Biochemist: What is the starting design, and how does it sit? The target is the putative ribosomal N-acetyltransferase YdaF from Thermaceae, possibly just one domain of it.

Target sequence: MTEVRLRPLAVSDLPRVLEWSQDEAFCLANGWPVGLPAEQLQDWFVRLLNNPPADLVRKGIVITTPEQPEGYLVGFVDLREVNLLEKRARLRIAIGDESHRGQGVGYAAGLQMLEHGFGELGLERITAEVPSSNSRMLALLEKLGFQREGVLRQHETRQGIKEDIHLFGMLREEFEAYSRTIRLEASSSQS

Starting 63-residue minibinder: GMTLREKVDKIVDESKSFNEALFRLLELYKEVLKSGDQKAKAEFDKLFPEAVKVMEAKGWKLQ

Predicted starting complex, target first:
């Protein structure tokens, strides 16, 4: 059975990361510099693995099958700017493998990271920021139950084009209510 | 020439450190991506984790 899992990134993931770093659309949607040389990418990734920033939680999104129980990397999800005193962080989801976009992978990864953030880390608020051009991510955040909190007009420039940034937020209590709704719907479908 | 597996094995055998082998494997992967050969890409995706396990078994550490 195919499953979506989160796991720590590993050096074996680097070829996939290199591949995605060369995809202009992926880089623009996720704020990556376009065309990062492989040596700089290797150096960046090695540092991330050995000395992750204290305010970052990053997991690889893997799809596992009985034939590949270790799974293969299809993206990553992180909580950035984790502030344990204010109990907040900023969610980011990146799906790099085109064949898995639109298949519920981002939704499954988002749910798992939200559960980690609100549960294990004890966060009370998780936010997200999405450029207006990333309509798939906008739809995903709404499906996950995020509330729209505002728009930063012409906040970023990508290849000479100004983009609005949409602001989203979710409170722990809202996630807990959403999770109960999902569990009730799953139980009803089995009966 | 050499098969992709033979190229990967040669890089691991000839390299003197984890970082050297990793860089050379990534340069090989760039050529695979540029070729557009999806079968070669899928093969490299299988070979690379195996190569990393061999490199770790040599006692090499990523620096």
């Amino acid at each position: 059975m195919t499953e979506v899992r989160l796991r720590p990134l590993a050096v074996s993931d680097l070829p996939r990361v290199l591949e995605w770093s060369q995809d202009e659309a992926f880089c623009l949607a996720n704020g990556w510099p376009v065309g990062l040389p492989a040596e700089q990418l290797q150096d960046w990734f090695v540092r991330l693995l050995n000395n992750p920033p204290a305010d970052l939680v990053r997991k690889g999104i893997v799809i596992t099958t009985p034939e590949q129980p270790e799974g293969y990397l299809v993206g990553f999800v992180d909580l950035r700017e984790v502030n344990l005193l204010e109990k907040r962080a900023r969610l980011r989801i990146a799906i790099g493998d085109e064949s898995h976009r639109g298949q519920g992978v981002g939704y499954a990864a988002g749910l798992q990271m939200l559960e980690h953030g609100f549960g294990e880390l004890g966060l009370e608020r998780i936010t997200a920021e999405v450029p207006s051009s990333n309509s798939r991510m906008l739809a995903l955040l709404e499906k996950l139950g995020f509330q729209r909190e505002g728009v930063l007009r012409q906040h970023e420039t990508r290849q000479g084009i100004k983009e609005d940034i949409h602001l989203f937020g979710m409170l722990r209590e809202e996630f807990e209510a959403y999770s109960r709704t999902i569990r009730l719907e799953a139980s009803s479908s089995q009966s | 020439g050499m098969t992709l597996r033979e190229k990967v094995d040669k890089i691991v055998d000839e390299s003197k450190s984890f970082n050297e082998a990793l860089f050379r494997l990534l340069e090989l992967y760039k050529e695979v991506l540029k070729s557009g050969d999806q079968k070669a890409k899928a093969e490299f995706d299988k070979l690379f984790p195996e190569a990393v396990k061999v490199m770790e078994a040599k006692g090499w550490k990523l620096q």

Structural biologist: All structures and outcomes here are computed predictions, untested by experiment. The binder's second and third helices lie against a helical patch of the target. Binder Leu22, Leu26 and Phe48 cover target Val11, Ser12, Leu14, Pro15 and Gln42 between them, while binder Lys41 and Asp45 form salt bridges with target Glu19 and Arg16, respectively.

Biochemist: Take binder Leu26Asn. This second-helix leucine rests on target Leu14, Pro15 and Gln42.

Structural biologist: It is predicted to be severely damaging, and no reliable binding mode emerges. A shorter, polar side chain probably cannot cover that largely nonpolar surface.

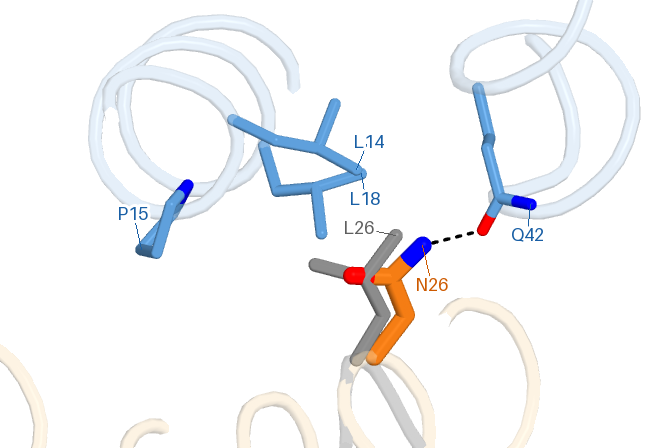
Leu26Asn near target Leu14, Pro15, Leu18 and Gln42, with the old side chain gray, the new one orange and target residues blue. Here and below, any dashes link polar atoms that lie close in one sampled model; the discussion ignores those that don't recur across predictions.

Biochemist: What about Leu22Lys, one turn earlier, where leucine meets target Val11, Leu14 and Gln42?

Structural biologist: Predicted affinity is far lower, with no convincing placement of the binder. Burying a charge against hydrophobic side chains is likely too costly.

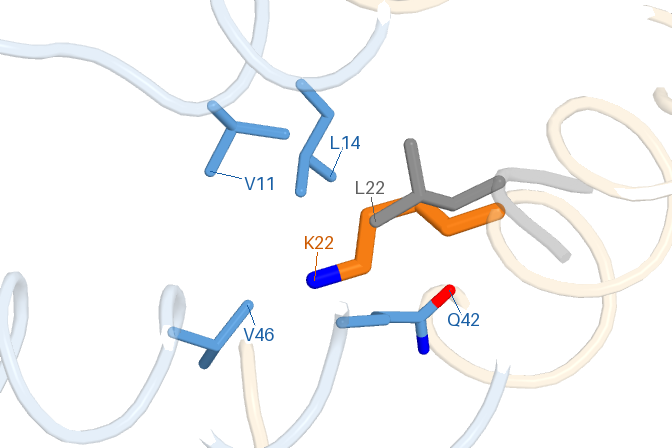
Leu22Lys beside target Val11, Leu14, Gln42 and Val46.

Biochemist: Lys61Ile changes a residue in the binder's terminal loop that has no persistent target contact.

Structural biologist: That mutant underperforms in silico. Isoleucine makes no lasting contact either, so the interface offers no explanation.

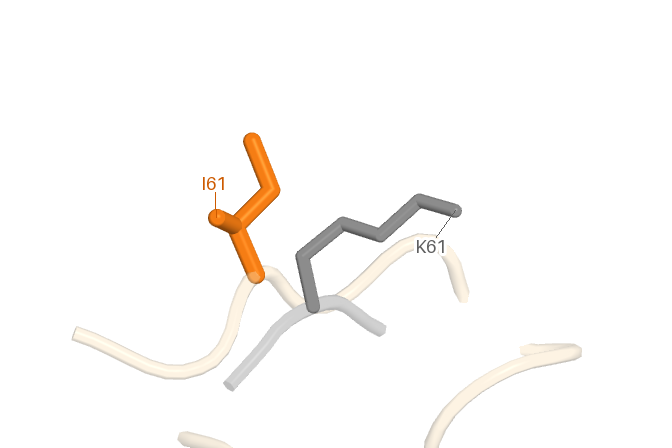
Lys61Ile, with no target residue near enough to draw.

Biochemist: And Tyr29Lys? The second-helix tyrosine leans on target Pro15 and hydrogen-bonds to target Glu19.

Structural biologist: It is predicted to be tolerated, with essentially no change. Lysine lies against target Pro15 and Leu18 and forms a salt bridge with Glu19. However, binder Asp45 now approaches that same acid and binder Pro49 leaves target Ser12, so gains and losses may cancel. The starting design remains the running best.

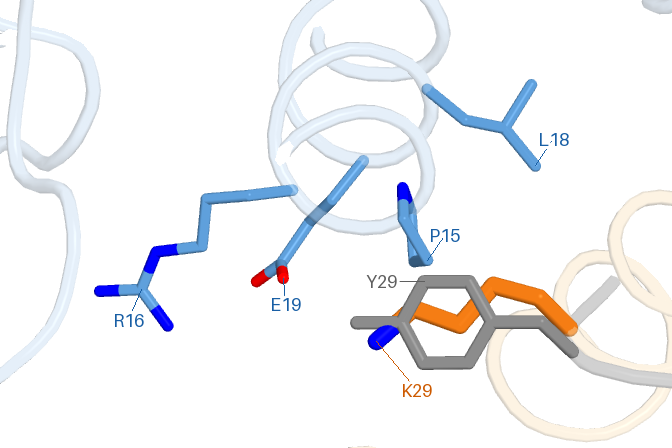
Tyr29Lys among target Pro15, Arg16, Leu18 and Glu19.

Biochemist: Phe23His alters a second-helix ring that lies against target Glu39.

Structural biologist: It is computed to be favorable and becomes the running best. Histidine keeps that contact and gains a hydrogen bond involving backbone with target Gln42, although binder Pro49 loses touch with target Ser12. A compact polar ring may suit these polar neighbors better.

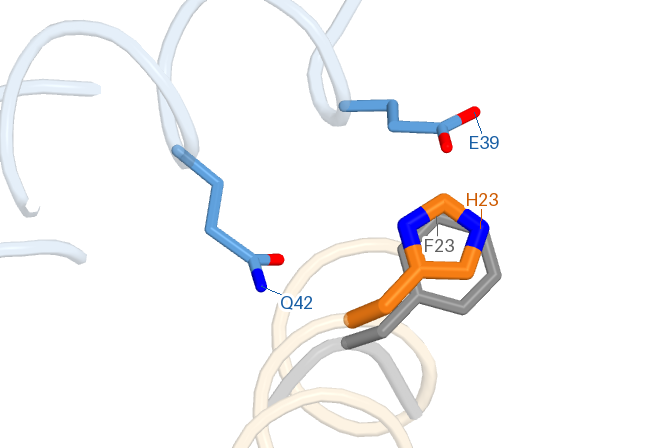
Phe23His beside target Glu39 and Gln42.

Biochemist: On that background, how does Leu22Asn fare, at the leucine facing target Val11, Leu14 and Gln42?

Structural biologist: It is far inferior by the score, and the complex has no dependable arrangement. Since neutral asparagine fares poorly just as lysine does, losing hydrophobic packing is probably the shared problem.

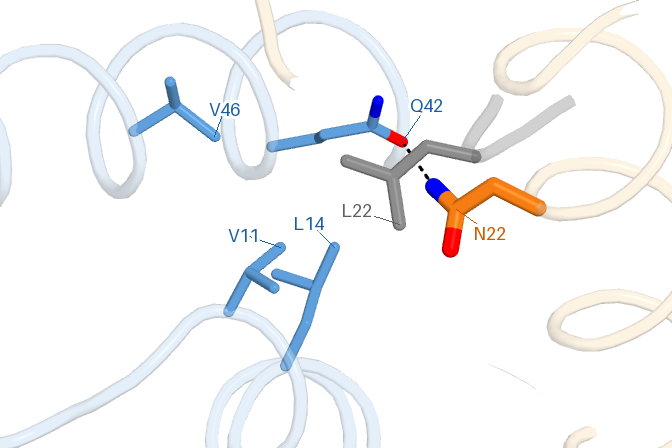
Leu22Asn near target Val11, Leu14, Gln42 and Val46.

Biochemist: His23Tyr replaces the histidine that contacts target Glu39 and Gln42.

Structural biologist: Predicted affinity is lower. Tyrosine keeps both interactions, and binder Tyr29 gains a hydrogen bond to target Glu19, so contacts don't account for this. The hydrogen bond to Gln42 is apparently insufficient; histidine's smaller size may be why it beats both larger rings.

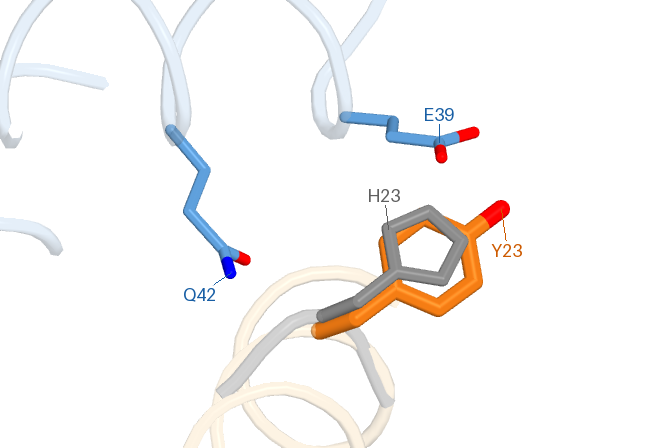
His23Tyr beside target Glu39 and Gln42.

Biochemist: What of Gln63Trp? The binder's terminal glutamine only grazes target Val46 and Asn50.

Structural biologist: It is computed to be unfavorable. Tryptophan merely brushes target Asn50, so its large ring seems to find nowhere to settle.

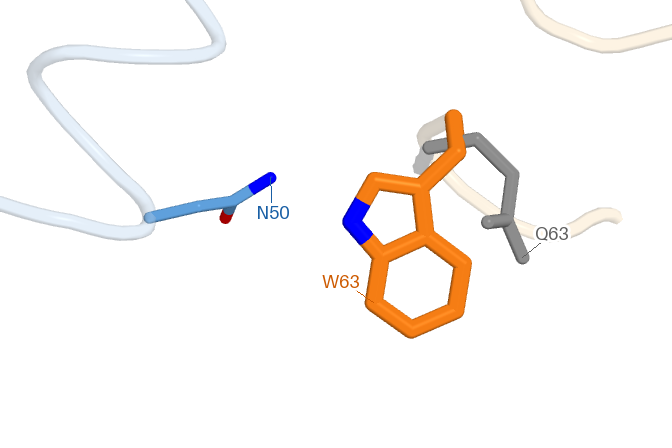
Gln63Trp near target Asn50.

Biochemist: Consider Glu27Phe/Tyr29Ala/Lys30Asn/Val52Met. In the running best, Glu27 skims target Ala38, Tyr29 rests on target Pro15 and Leu18 and hydrogen-bonds to Arg16, and Lys30 also meets that Leu18. Third-helix Val52 touches target Val11.

Structural biologist: This mutant underperforms badly in silico and yields no trustworthy complex. Shortening binder residues 29 and 30 could uncover target Pro15 and Leu18, but no single replacement can be blamed.

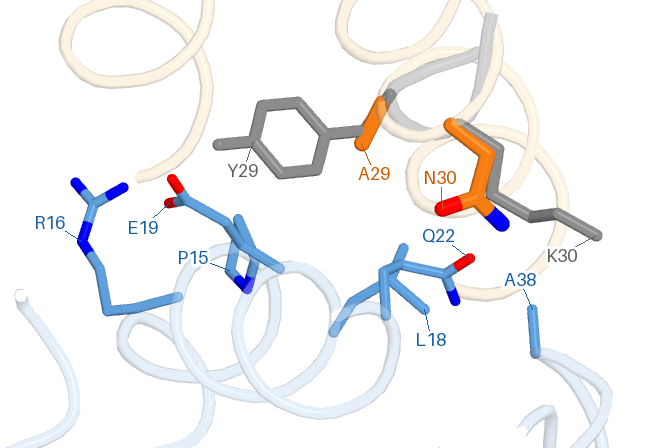
Tyr29Ala and Lys30Asn laid onto the earlier design's pose, with target Pro15, Arg16, Leu18, Glu19, Gln22 and Ala38.

Biochemist: And Val52Ala alone, at that contact with target Val11?

Structural biologist: It is inferior by the score. Alanine hardly reaches the target valine. Binder Tyr29, Pro49 and Leu62 gain contacts with target Glu19, Ser12 and Asn50, respectively, but these apparently don't make up for the lost nonpolar bulk.

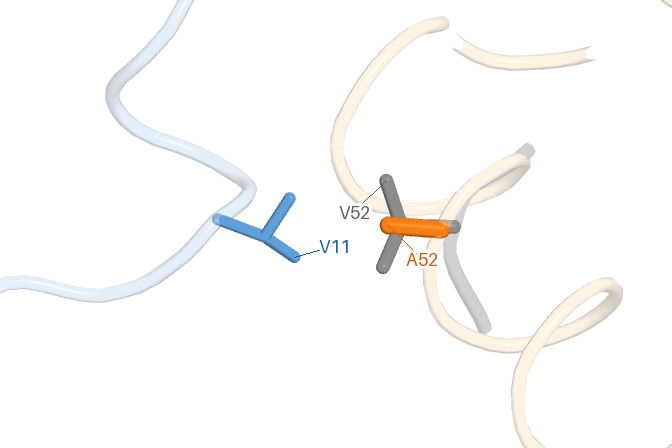
Val52Ala opposite target Val11.

Biochemist: Lys30Leu changes the second-helix lysine lying on target Leu18.

Structural biologist: It is predicted to be advantageous and joins His23 in the running best. Leucine retains the contact, and binder Tyr29 gains a hydrogen bond to target Glu19. A fully nonpolar side chain is plausibly a better partner for the target's leucine.

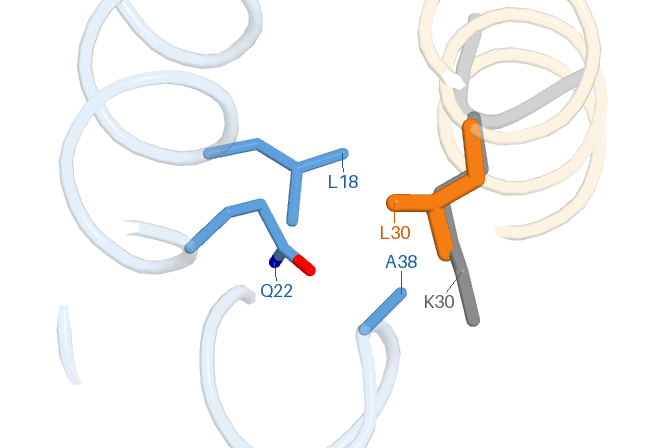
Lys30Leu near target Leu18, Gln22 and Ala38.

Biochemist: What does Asp45Glu do? That third-helix aspartate forms the salt bridge with target Arg16.

Structural biologist: Predicted affinity is higher, so it is carried forward. The bridge persists, although glutamate comes close to the like charge of target Glu19. Its longer reach or greater helix propensity may outweigh that repulsion.

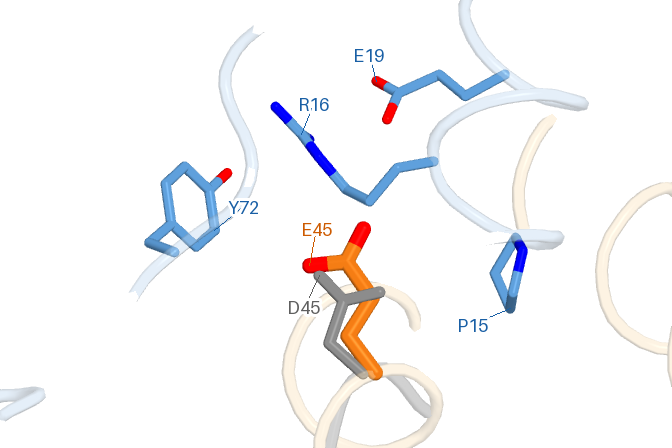
Asp45Glu with target Pro15, Arg16, Glu19 and Tyr72.

Biochemist: Now Val8Phe/Glu45His/Pro49Glu/Val52Ile. First-helix Val8 has no regular target contact, and Glu45 pairs with target Arg16 near Glu19. Along the third helix, Pro49 touched target Ser12 in the starting design, and Val52 meets target Val11.

Structural biologist: The combination outperforms the running best in silico, and all four replacements are kept. Phe8 remains without a steady contact. His45 lies against target Pro15 and Arg16, giving up both the salt bridge and the repulsion. Glu49 only skims target Ser12, while Ile52 covers both Val11 and Ser12; binder Phe18 loses its contact with that valine. Broader packing, or removing a proline from a helix, could help, but the contributions can't be separated.

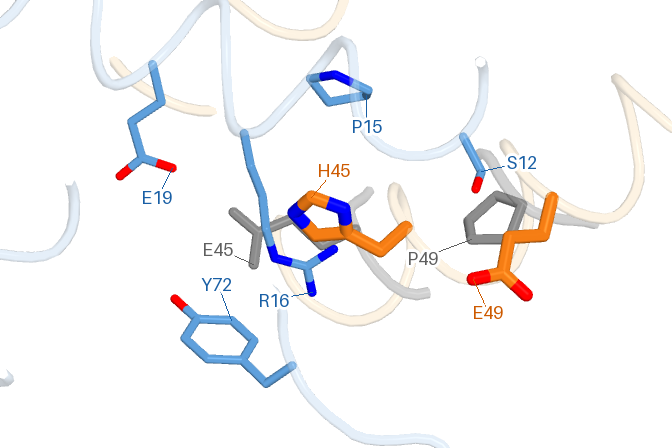
Glu45His and Pro49Glu with target Ser12, Pro15, Arg16, Glu19 and Tyr72.

Biochemist: How about Leu26Gln? The leucine now contacts target Leu14, Pro15, Leu18 and Gln42.

Structural biologist: It is predicted to be damaging. Glutamine stays against both target leucines and hydrogen-bonds to target Gln42 and the backbone of Ala38, but loses Pro15. As with asparagine, polarity seems a poor substitute for hydrophobic coverage here.

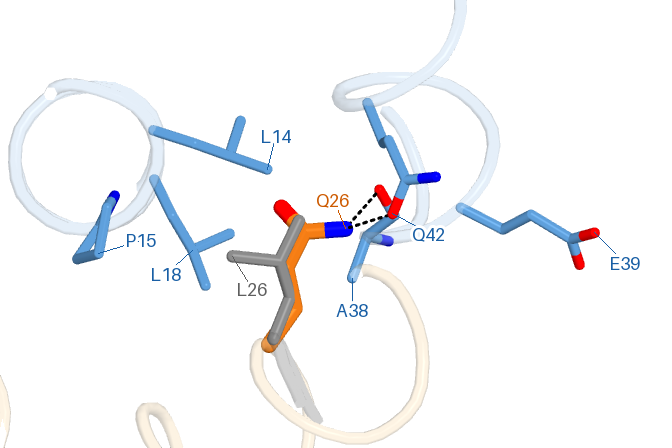
Leu26Gln among target Leu14, Pro15, Leu18, Ala38, Glu39 and Gln42.

Biochemist: Leu33Arg replaces a second-helix leucine resting against target Glu19.

Structural biologist: The mutant is about level by the score, so Leu33 stays. Arginine lies along target Glu19 and Gln22 and forms a salt bridge with the former. Binder Tyr29 gains packing on target Leu18 and Glu19, while Ile52 loses target Ser12. The new charge pair may barely repay the cost of displacing water.

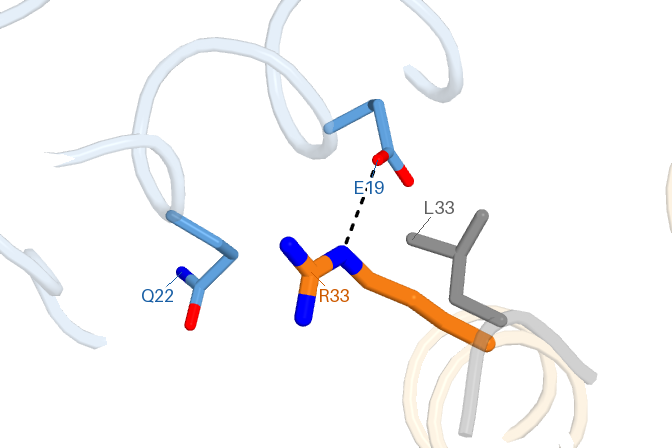
Leu33Arg beside target Glu19 and Gln22.

Biochemist: And Phe48Glu, where a third-helix ring covers target Ser12 and Pro15?

Structural biologist: It is computed to be strongly unfavorable, with no credible docked structure. It probably removes a broad packing surface and puts a charge against proline, which cannot balance it.

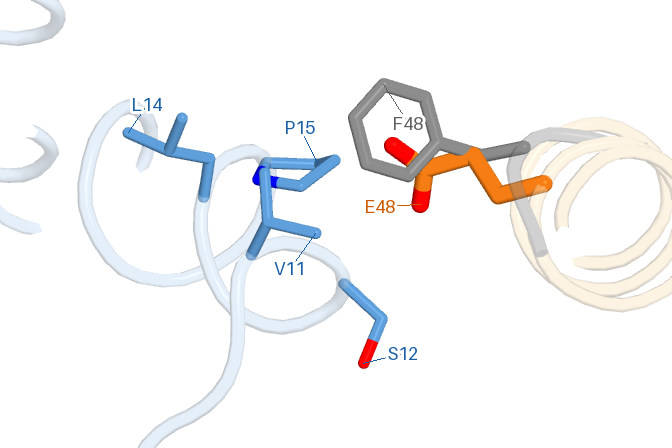
Phe48Glu laid onto the earlier design's pose, with target Val11, Ser12, Leu14 and Pro15.

Biochemist: Which design comes out best overall?

Structural biologist: The one carrying Val8Phe/Phe23His/Lys30Leu/Asp45His/Pro49Glu/Val52Ile relative to the start. It is far superior by the score, and its interface is modelled with confidence.

Final sequence: GMTLREKFDKIVDESKSFNEALHRLLELYLEVLKSGDQKAKAEFHKLFEEAIKVMEAKGWKLQ

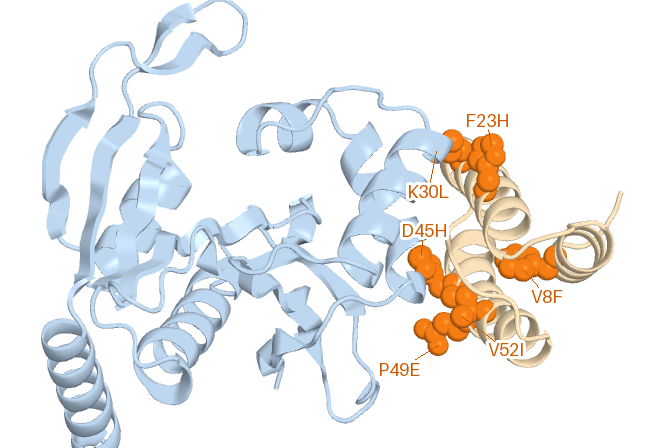
The whole final complex, with the target pale blue, the binder pale orange and side chains differing from the start as orange spheres.

Biochemist: So what does this target want from a binder?

Structural biologist: The predictions favor hydrophobic coverage of target Val11, Leu14, Pro15 and Leu18. Binder Leu22, Leu26 and Phe48 appear to carry the interface, extended by leucine at 30 and valine or isoleucine at 52. Near target Glu39 and Gln42, histidine at binder position 23 is preferred to larger rings. At 45, glutamate is favored over aspartate beside target Arg16, and histidine fits within the best combination. Binder positions 29 and 33 accept long, positive side chains, though their salt bridges to target Glu19 bring no net predicted gain.

The predictions argue against polar or charged residues at binder positions 22, 26 and 48, against shrinking 52 to alanine, and against bulky hydrophobic replacements at 61 and 63, where they find little or nothing to pack against.